A lone tryptophan, the bulkiest of the amino acids, sits in a strand at the site considered here, among helices bearing acidic, polar and aliphatic side chains. The target is the serine/threonine-protein kinase RsbW from Saccharopolyspora antimicrobica, and the binder is a 69-residue miniprotein.

Target sequence: MVASQVPGDMHPVDVVVPVRQDEVGLAAVAATVAREDGFSAELVDDLLVVVQAVGAVLDTLAVSQAAARWQFRPRADGLAISAEVRTECTVAWPVSTWTAWHVLHSLVSEVASQDLNRAQTHRVRITARWQGIDLPNVQDATADQ

Starting binder sequence: SSSEESEEEEEDKAFLRRVVKRLPKRIAEFIRRFAKTDPKLLKLLAEVLKEMGLDEDAEEALEVLKEYQ

Computed backbone of the complex, before any changes:
Amino acid sequence: MVASQVPGDMHPVDVVVPVRQDEVGLAAVAATVAREDGFSAELVDDLLVVVQAVGAVLDTLAVSQAAARWQFRPRADGLAISAEVRTECTVAWPVSTWTAWHVLHSLVSEVASQDLNRAQTHRVRITARWQGIDLPNVQDATADQ
Amino acid sequence: SSSEESEEEEEDKAFLRRVVKRLPKRIAEFIRRFAKTDPKLLKLLAEVLKEMGLDEDAEEALEVLKEYQ
Repeated sequence: MVASQVPGDMHPVDVVVPVRQDEVGLAAVAATVAREDGFSAELVDDLLVVVQAVGAVLDTLAVSQAAARWQFRPRADGLAISAEVRTECTVAWPVSTWTAWHVLHSLVSEVASQDLNRAQTHRVRITARWQGIDLPNVQDATADQ
Repeated sequence: SSSEESEEEEEDKAFLRRVVKRLPKRIAEFIRRFAKTDPKLLKLLAEVLKEMGLDEDAEEALEVLKEYQ
């Protein structure tokens, strides 16, 4: 009956939404996940900006009429966010994508992209680990200069 | 060359304008974290903030930029 402790006992939330649409609905889902994971209202506002930034990256990479698959996975110290879309940008990202990426990188503690190029489809997955603003930041390391 | 750099700058500013439109009321904390990533983009952000009429936030971005120089 009592199994080994599983990180993130709450189920991941998995939604599929059209790119460039339904931002209000996606924000509501993210907010619900964050509140159930015990985040303060202030941290929920910051999460919503993170979600918007991930969406901006996807918007620059997605094929026409793409749908994005989002997953929100609660963690003990934050939230893992995953989103993926079909893309034709398999070799080099547009300049606008790199700018969006830098913005996203400024909002989260870890961010990565993964090319999921299989057979007939090319997809990109963006993963981010958001732990809130109160985390120790890189400034302590650069301040030693 | 310079013409290519101008086009990249315009695209960067257009994106930053879209980001600013979506930012919550926590612009000041975003500016500080953004400064740690790329000071050149911080300068562009300050220009965007001025163009959008967000003068107080633009002044904060410029003050943060001076701290990195």

Every structure here is a prediction, and the effect of each replacement is inferred from the modelled interface, not measured. Each mutant is made from the best design so far, called the current lead, and is compared with it. The starting design, our first lead, has no reliable placement on the target.

We begin with R26F, which puts an aromatic ring in a binder loop where Arg26 has no contacts we can trust. The mutant ranks lower and is dropped. Its placement is also uncertain, so the structure cannot tell us why.

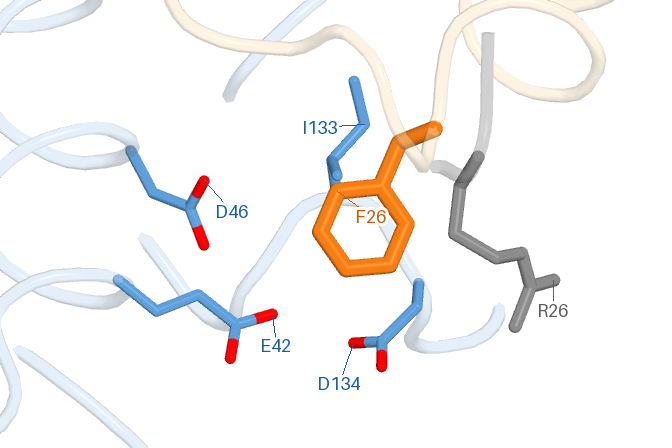
R26F near the target's Glu42, Asp46, Ile133 and Asp134, with the old binder laid onto the new pose, the old side chain gray, the new one orange and target residues blue. The close-ups each come from a single predicted structure, whose polar contacts are dashed; the discussion ignores those that don't recur across predictions.

R26N gives the same unplaced arginine a short, neutral amide instead. The ranking is essentially unchanged, and the lead stands. Asn26 does hydrogen bond to the target's Asp46 and rest against its Ile133, a reminder that plausible contacts need not make a better design.

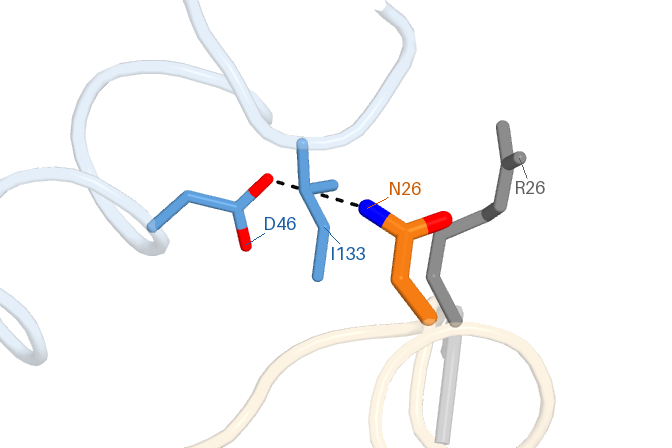
R26N beside the target's Asp46 and Ile133, with the old binder laid onto the new pose.

L23H replaces the binder's Leu23, a loop residue with no assignable partner, with a more polar ring. The modelled interface deteriorates. With neither version docked convincingly, the cause remains open, and leucine stays.

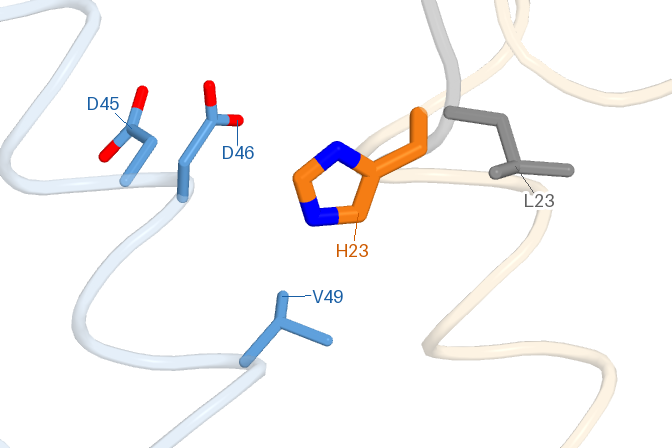
L23H near the target's Asp45, Asp46 and Val49, with the old binder laid onto the new pose.

E29H removes a negative charge from the binder's second helix, where the contacts of Glu29 are likewise unknown. Predicted affinity hardly moves. The binder still has no settled position, and the replacement is not kept.

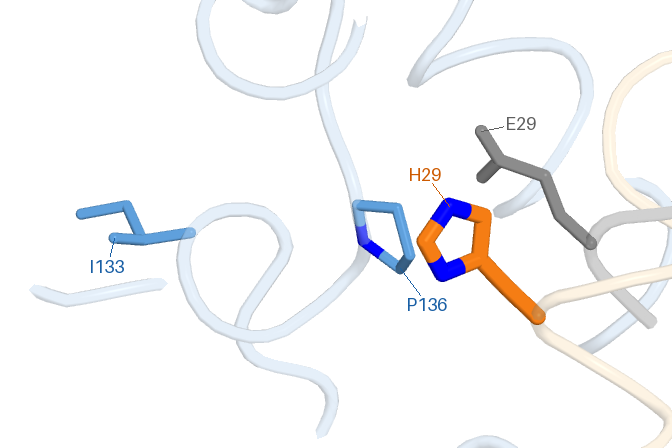
E29H with the target's Ile133 and Pro136.

F34M exchanges Phe34, also in the second helix and without a known partner, for a flexible hydrophobic chain. This mutant ranks far higher and becomes the current lead. The binder now has a credible pose, with Met34 against the target's Val103. Methionine may adapt to this helical surface in a way that a rigid ring cannot, although we have no dependable earlier pose for comparison.

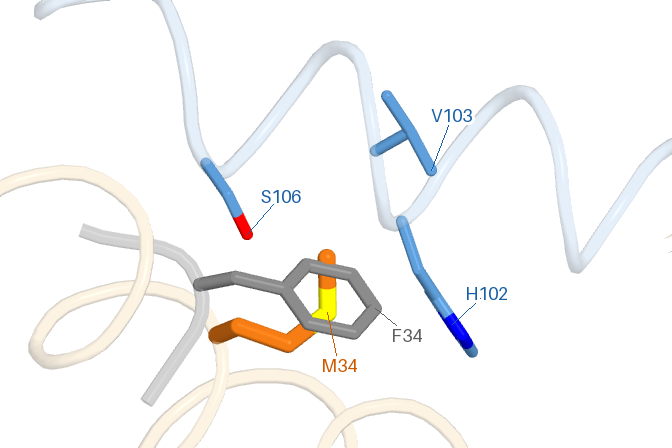
F34M with the target's His102, Val103 and Ser106.

D12N neutralizes Asp12 in the binder's first helix, which touches the target's Thr99 and hydrogen bonds to it. The modelled interaction gets weaker, so the lead is unchanged. Asn12 keeps both contacts, and the binder's Phe15 also reaches Thr99, but the binder's Lys25 loses its packing and salt bridge with the target's Glu42. That distant loss may matter, since the local contacts offer no explanation.

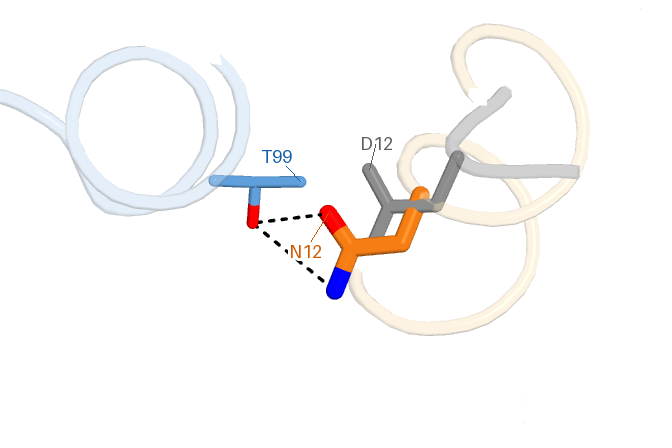
D12N beside the target's Thr99.

E29K reverses the charge of the binder's Glu29, which has no consistent contact with the target in this pose. The mutant is predicted to bind worse and is set aside. Lys29 finds no partner either. The binder's Glu8 gains contact with the target's Val95, while Lys25 again parts from the target's Glu42, so the effect is probably indirect.

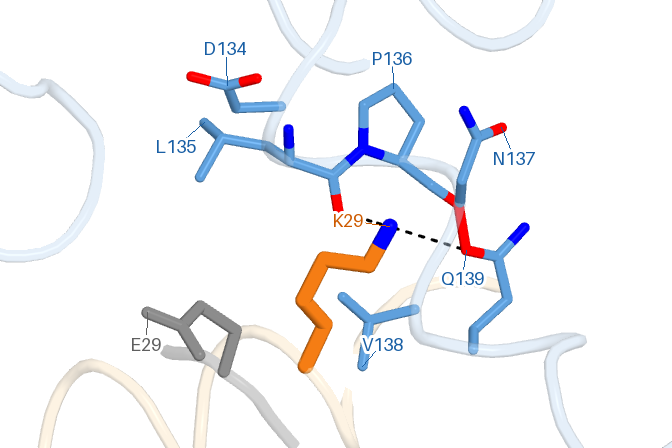
E29K with the target's stretch from Asp134 to Gln139.

K25N alters the binder's loop residue Lys25 itself, which lies against the target's Glu42 and forms a salt bridge with it. Predicted affinity falls, and lysine is retained. Asn25 makes no lasting contact, and its neighbor Arg26 stops packing against the target's Asp46. A short, neutral side chain seems to lack the reach and charge needed to hold this loop near the acidic patch.

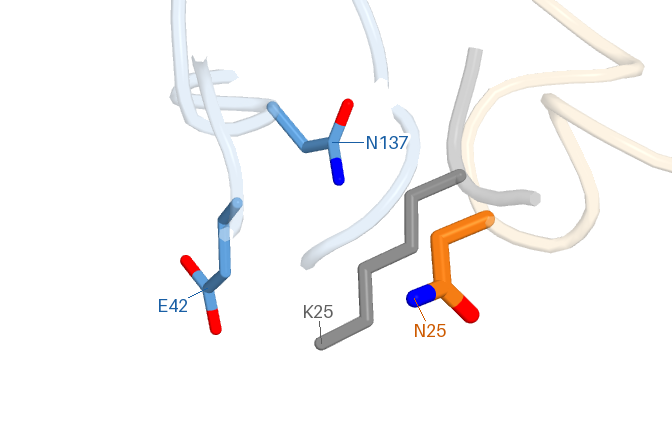
K25N with the target's Glu42 and Asn137.

D12Y places a large aromatic side chain where the binder's Asp12 hydrogen bonds to the target's Thr99. The modelled interface deteriorates sharply, and the mutant is discarded. Tyr12 touches Thr99 without the hydrogen bond. Elsewhere the binder's Arg26 and Met34 lose their packing on the target's Asp46 and Val103, and its Thr37 loses a hydrogen bond to the target's Ser106. Such scattered losses suggest that the ring pushes the binder out of position.

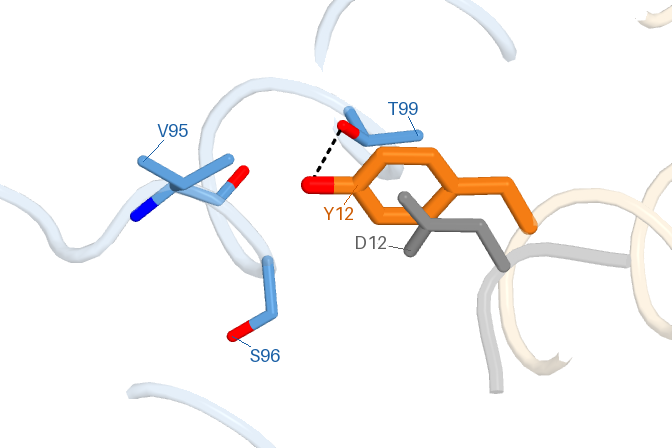
D12Y with the target's Val95, Ser96 and Thr99.

R26I returns to the binder's Arg26, which in the current lead lies against the target's Asp46 and hydrogen bonds to the backbone of its Leu107. The mutant ranks lower and is not adopted. Ile26 and the binder's Glu29 both touch the target's Ile133, but the arginine's contacts and the neighboring Lys25 salt bridge are gone. Like phenylalanine, and unlike asparagine, isoleucine has no side-chain hydrogen bond donor, which may be what this acidic surface requires.

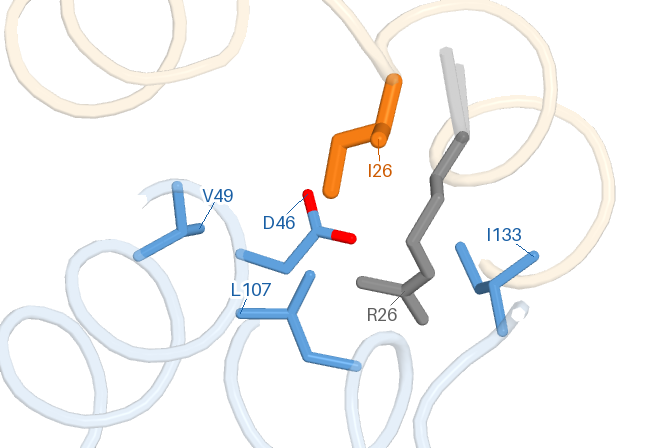
R26I with the target's Asp46, Val49, Leu107 and Ile133.

D12A trims the binder's Asp12 to a methyl group, removing the carboxylate that bonds to the target's Thr99. The modelled interaction gets stronger, and this mutant, carrying F34M/D12A, becomes the current lead. Ala12 only grazes Thr99. The binder's Glu8 now meets the target's Val95, although its Arg33 gives up a hydrogen bond to the backbone of the target's Ser106. Taken with asparagine and tyrosine, the result suggests that a small side chain lets the helix settle, and that this is worth more than the bond to Thr99.

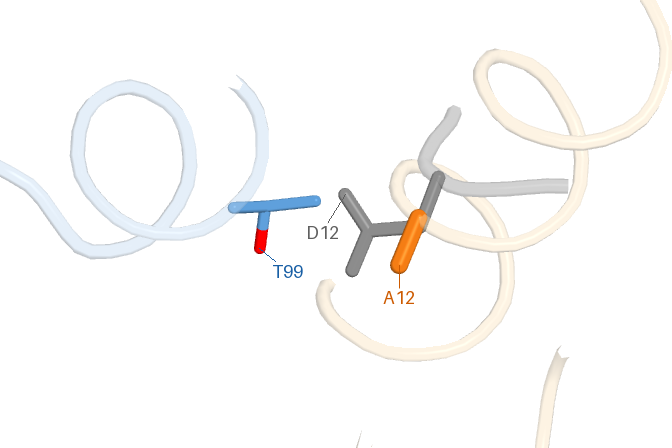
D12A beside the target's Thr99.

K36G removes the side chain of Lys36, a residue in the binder's second helix with no regular target contact. Predicted affinity falls steeply, and the lead keeps its lysine. Gly36 touches nothing on the target, and the only new contact, between the binder's Ala12 and the target's Thr99, does not explain the drop. Glycine is a poor helix former and may loosen the helix that presents Met34.

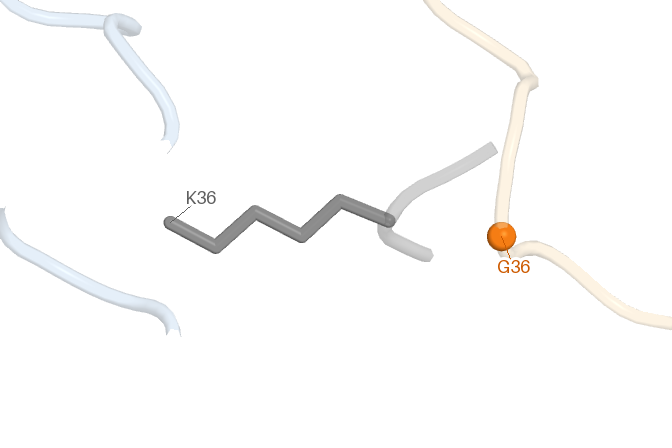
K36G, with no target residue close enough to be drawn.

K25D puts a negative charge in place of the binder's Lys25, which in this lead rests against the target's Glu42. The mutant is predicted to bind far worse and is rejected. Asp25 has no stable contact with the target. It shares the short reach of asparagine, and its charge is probably unwelcome near the glutamate.

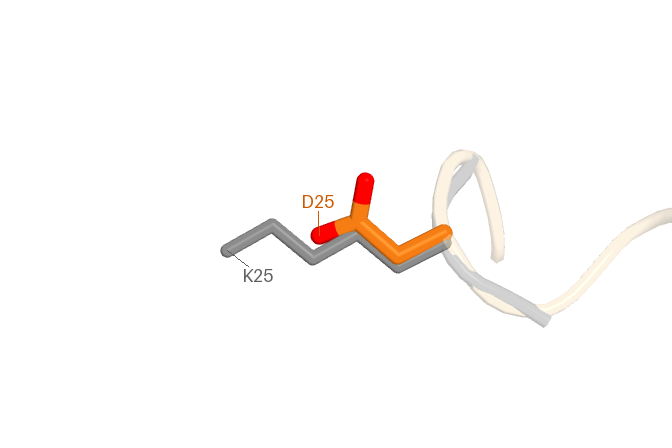
K25D, with the old binder laid onto the new pose and no target residue close enough to be drawn.

L16M lengthens Leu16 in the binder's first helix, a residue that only brushes the target's Val103. The ranking drops a long way, so leucine stays. Met16 and the binder's Val19 now pack against Val103, and the binder's Arg22 reaches the target's Leu48. In the second helix, however, Met34 loses Val103, Phe30 loses the target's Ser106, and Thr37 shifts from the target's His102 to Ser106. The new methionine appears to compete for a surface that Met34 already covers.

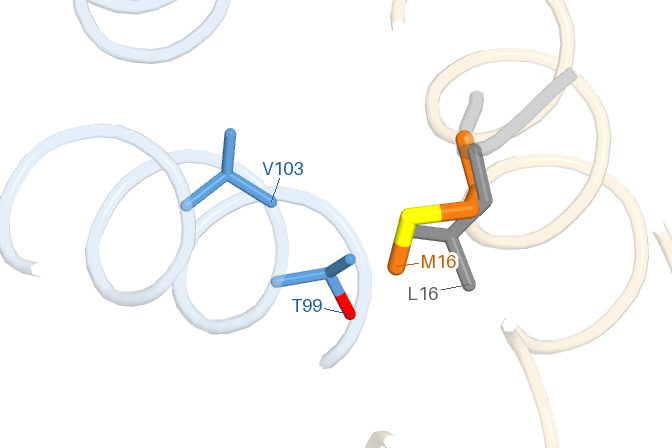
L16M with the target's Thr99 and Val103.

R22E reverses the charge of Arg22 in the binder's first helix, which forms a salt bridge with the target's Glu23, packs against its Val49 and hydrogen bonds to its Gln52. The modelled interaction gets much weaker, and the replacement is dropped. Glu22 keeps only the Val49 contact and sits near the target's negatively charged Asp45, while the binder's Arg18 ends up close to the target's Arg20. Trading an attraction for two likely repulsions would account for the result.

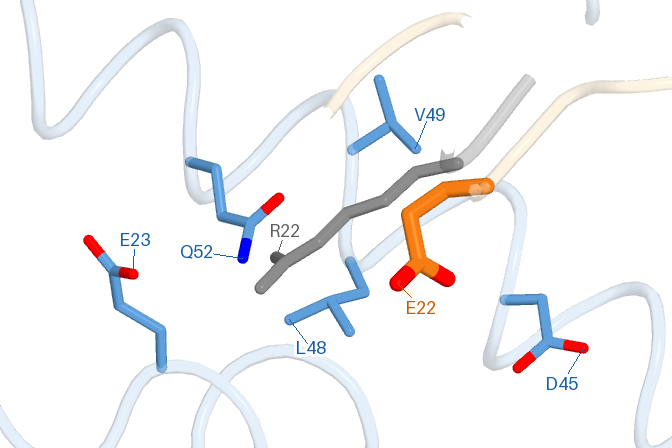
R22E with the target's Glu23, Asp45, Leu48, Val49 and Gln52.

R26E makes the same reversal at the binder's Arg26, which now packs against the target's Asp46 and forms salt bridges with both Asp46 and Glu42. This mutant ranks far lower and is not carried forward. It no longer has a trustworthy pose, so no new contacts can be read. A carboxylate facing two others would be expected to repel them, consistent with a preference for a hydrogen bond donor here.

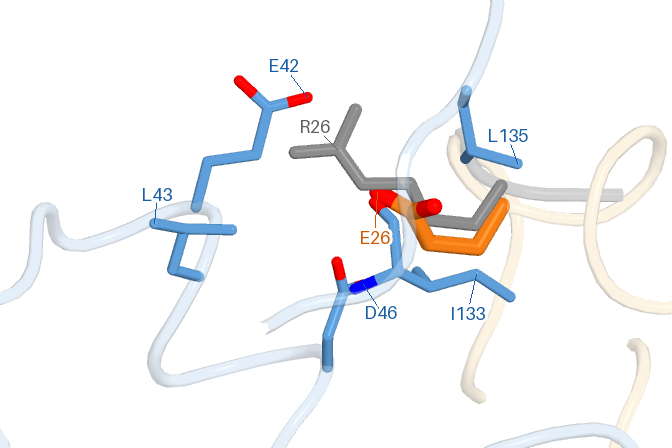
R26E with the target's Glu42, Leu43, Asp46, Ile133 and Leu135, the mutant laid onto the earlier design's pose.

M34T substitutes a short, branched, polar residue for the binder's Met34, which lies across the target's Val103 and Ser106. The modelled interface deteriorates greatly, and methionine remains. Thr34 hydrogen bonds to Ser106 but loses the packing, and the binder's Arg22 and Leu41 let go of the target's Gln52 and Thr99, respectively. Since phenylalanine also fares poorly, this position seems to need hydrophobic reach together with flexibility.

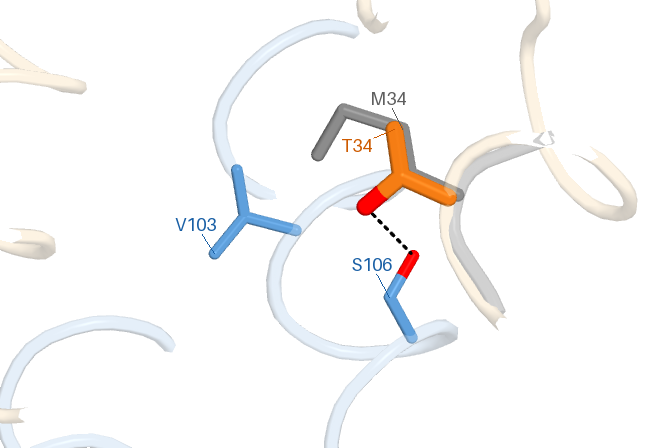
M34T with the target's Val103 and Ser106.

D38H changes the binder's loop residue Asp38, which touches the target's His102 and hydrogen bonds to it. Predicted affinity falls substantially, leaving the lead as it is. His38 still touches His102 but makes no hydrogen bond. The binder's Thr37 loses His102, its Met34 loses the target's Val103, and its Arg22 loses the target's Gln52. A compact carboxylate is a natural partner for histidine, and a larger ring may disturb the surrounding fit.

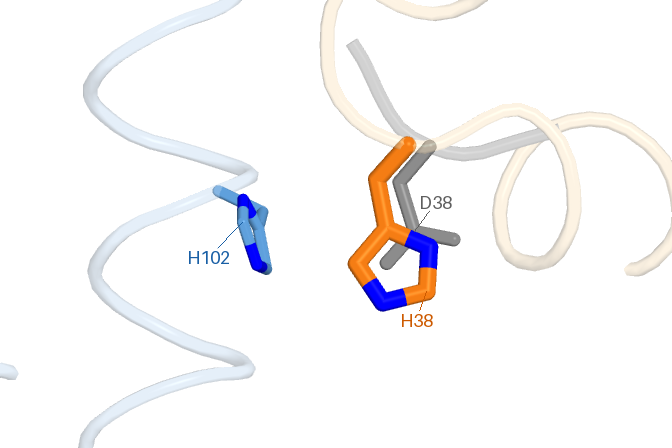
D38H beside the target's His102.

I27M replaces Ile27 in the binder's second helix, which has no persistent contact with the target. The mutant is predicted to bind better and becomes the current lead. Met27 has no such contact either, but the binder's Val19 now packs against the target's Val103. The benefit may come from adjusted packing within the binder, though the contacts alone do not establish this.

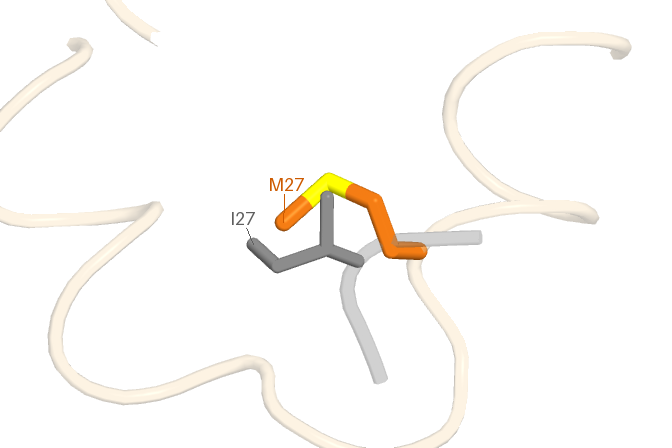
I27M, with no target residue close enough to be drawn.

The best design overall carries D12A/I27M/F34M. It ranks far higher than the starting design, and its interface is predicted with confidence.

Final binder sequence: SSSEESEEEEEAKAFLRRVVKRLPKRMAEFIRRMAKTDPKLLKLLAEVLKEMGLDEDAEEALEVLKEYQ

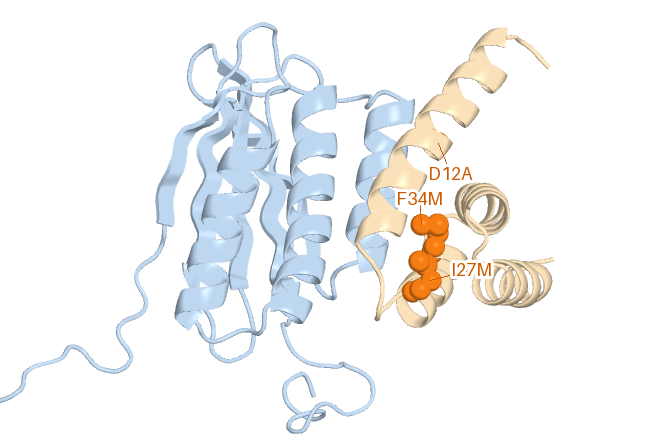
The whole final complex, with the target pale blue, the binder pale orange and the side chains that differ from the start shown as orange spheres.

The predictions favor a binder that covers the target's Val103 and its neighbors with hydrophobic side chains. The binder's Phe15, Val19, Phe30 and Met34 converge on Val103, with Phe15 also reaching the target's Ala56 and Ala100, Phe30 its Ser106 and Leu107, and Met34 its Ser106. Flexible methionine is preferred to phenylalanine or threonine at binder position 34. Around this center, the binder's Asp38 hydrogen bonds to the target's His102, and its Thr37 lies against His102 and His105. The binder's Arg33 bonds to the backbone of the target's Val108, while its Leu41 and Glu8 touch the target's Thr99 and Val95. Of these surrounding residues only Asp38 is tested directly, and it is favored over histidine.

On the acidic side of the site, the models favor long, positively charged side chains: the binder's Lys25 opposite the target's Glu42, and its Arg26 opposite Asp46. Arginine is also preferred to glutamate at binder position 22, although it is not among the final design's steady contacts. Facing the target's Thr99, small alanine does best at position 12, and away from the interface methionine is favored over isoleucine at position 27. The predictions argue against acidic residues at binder positions 22, 25 and 26, hydrophobic ones at 26, bulk at 12, methionine at 16, lysine at 29 and glycine at 36 in the second helix.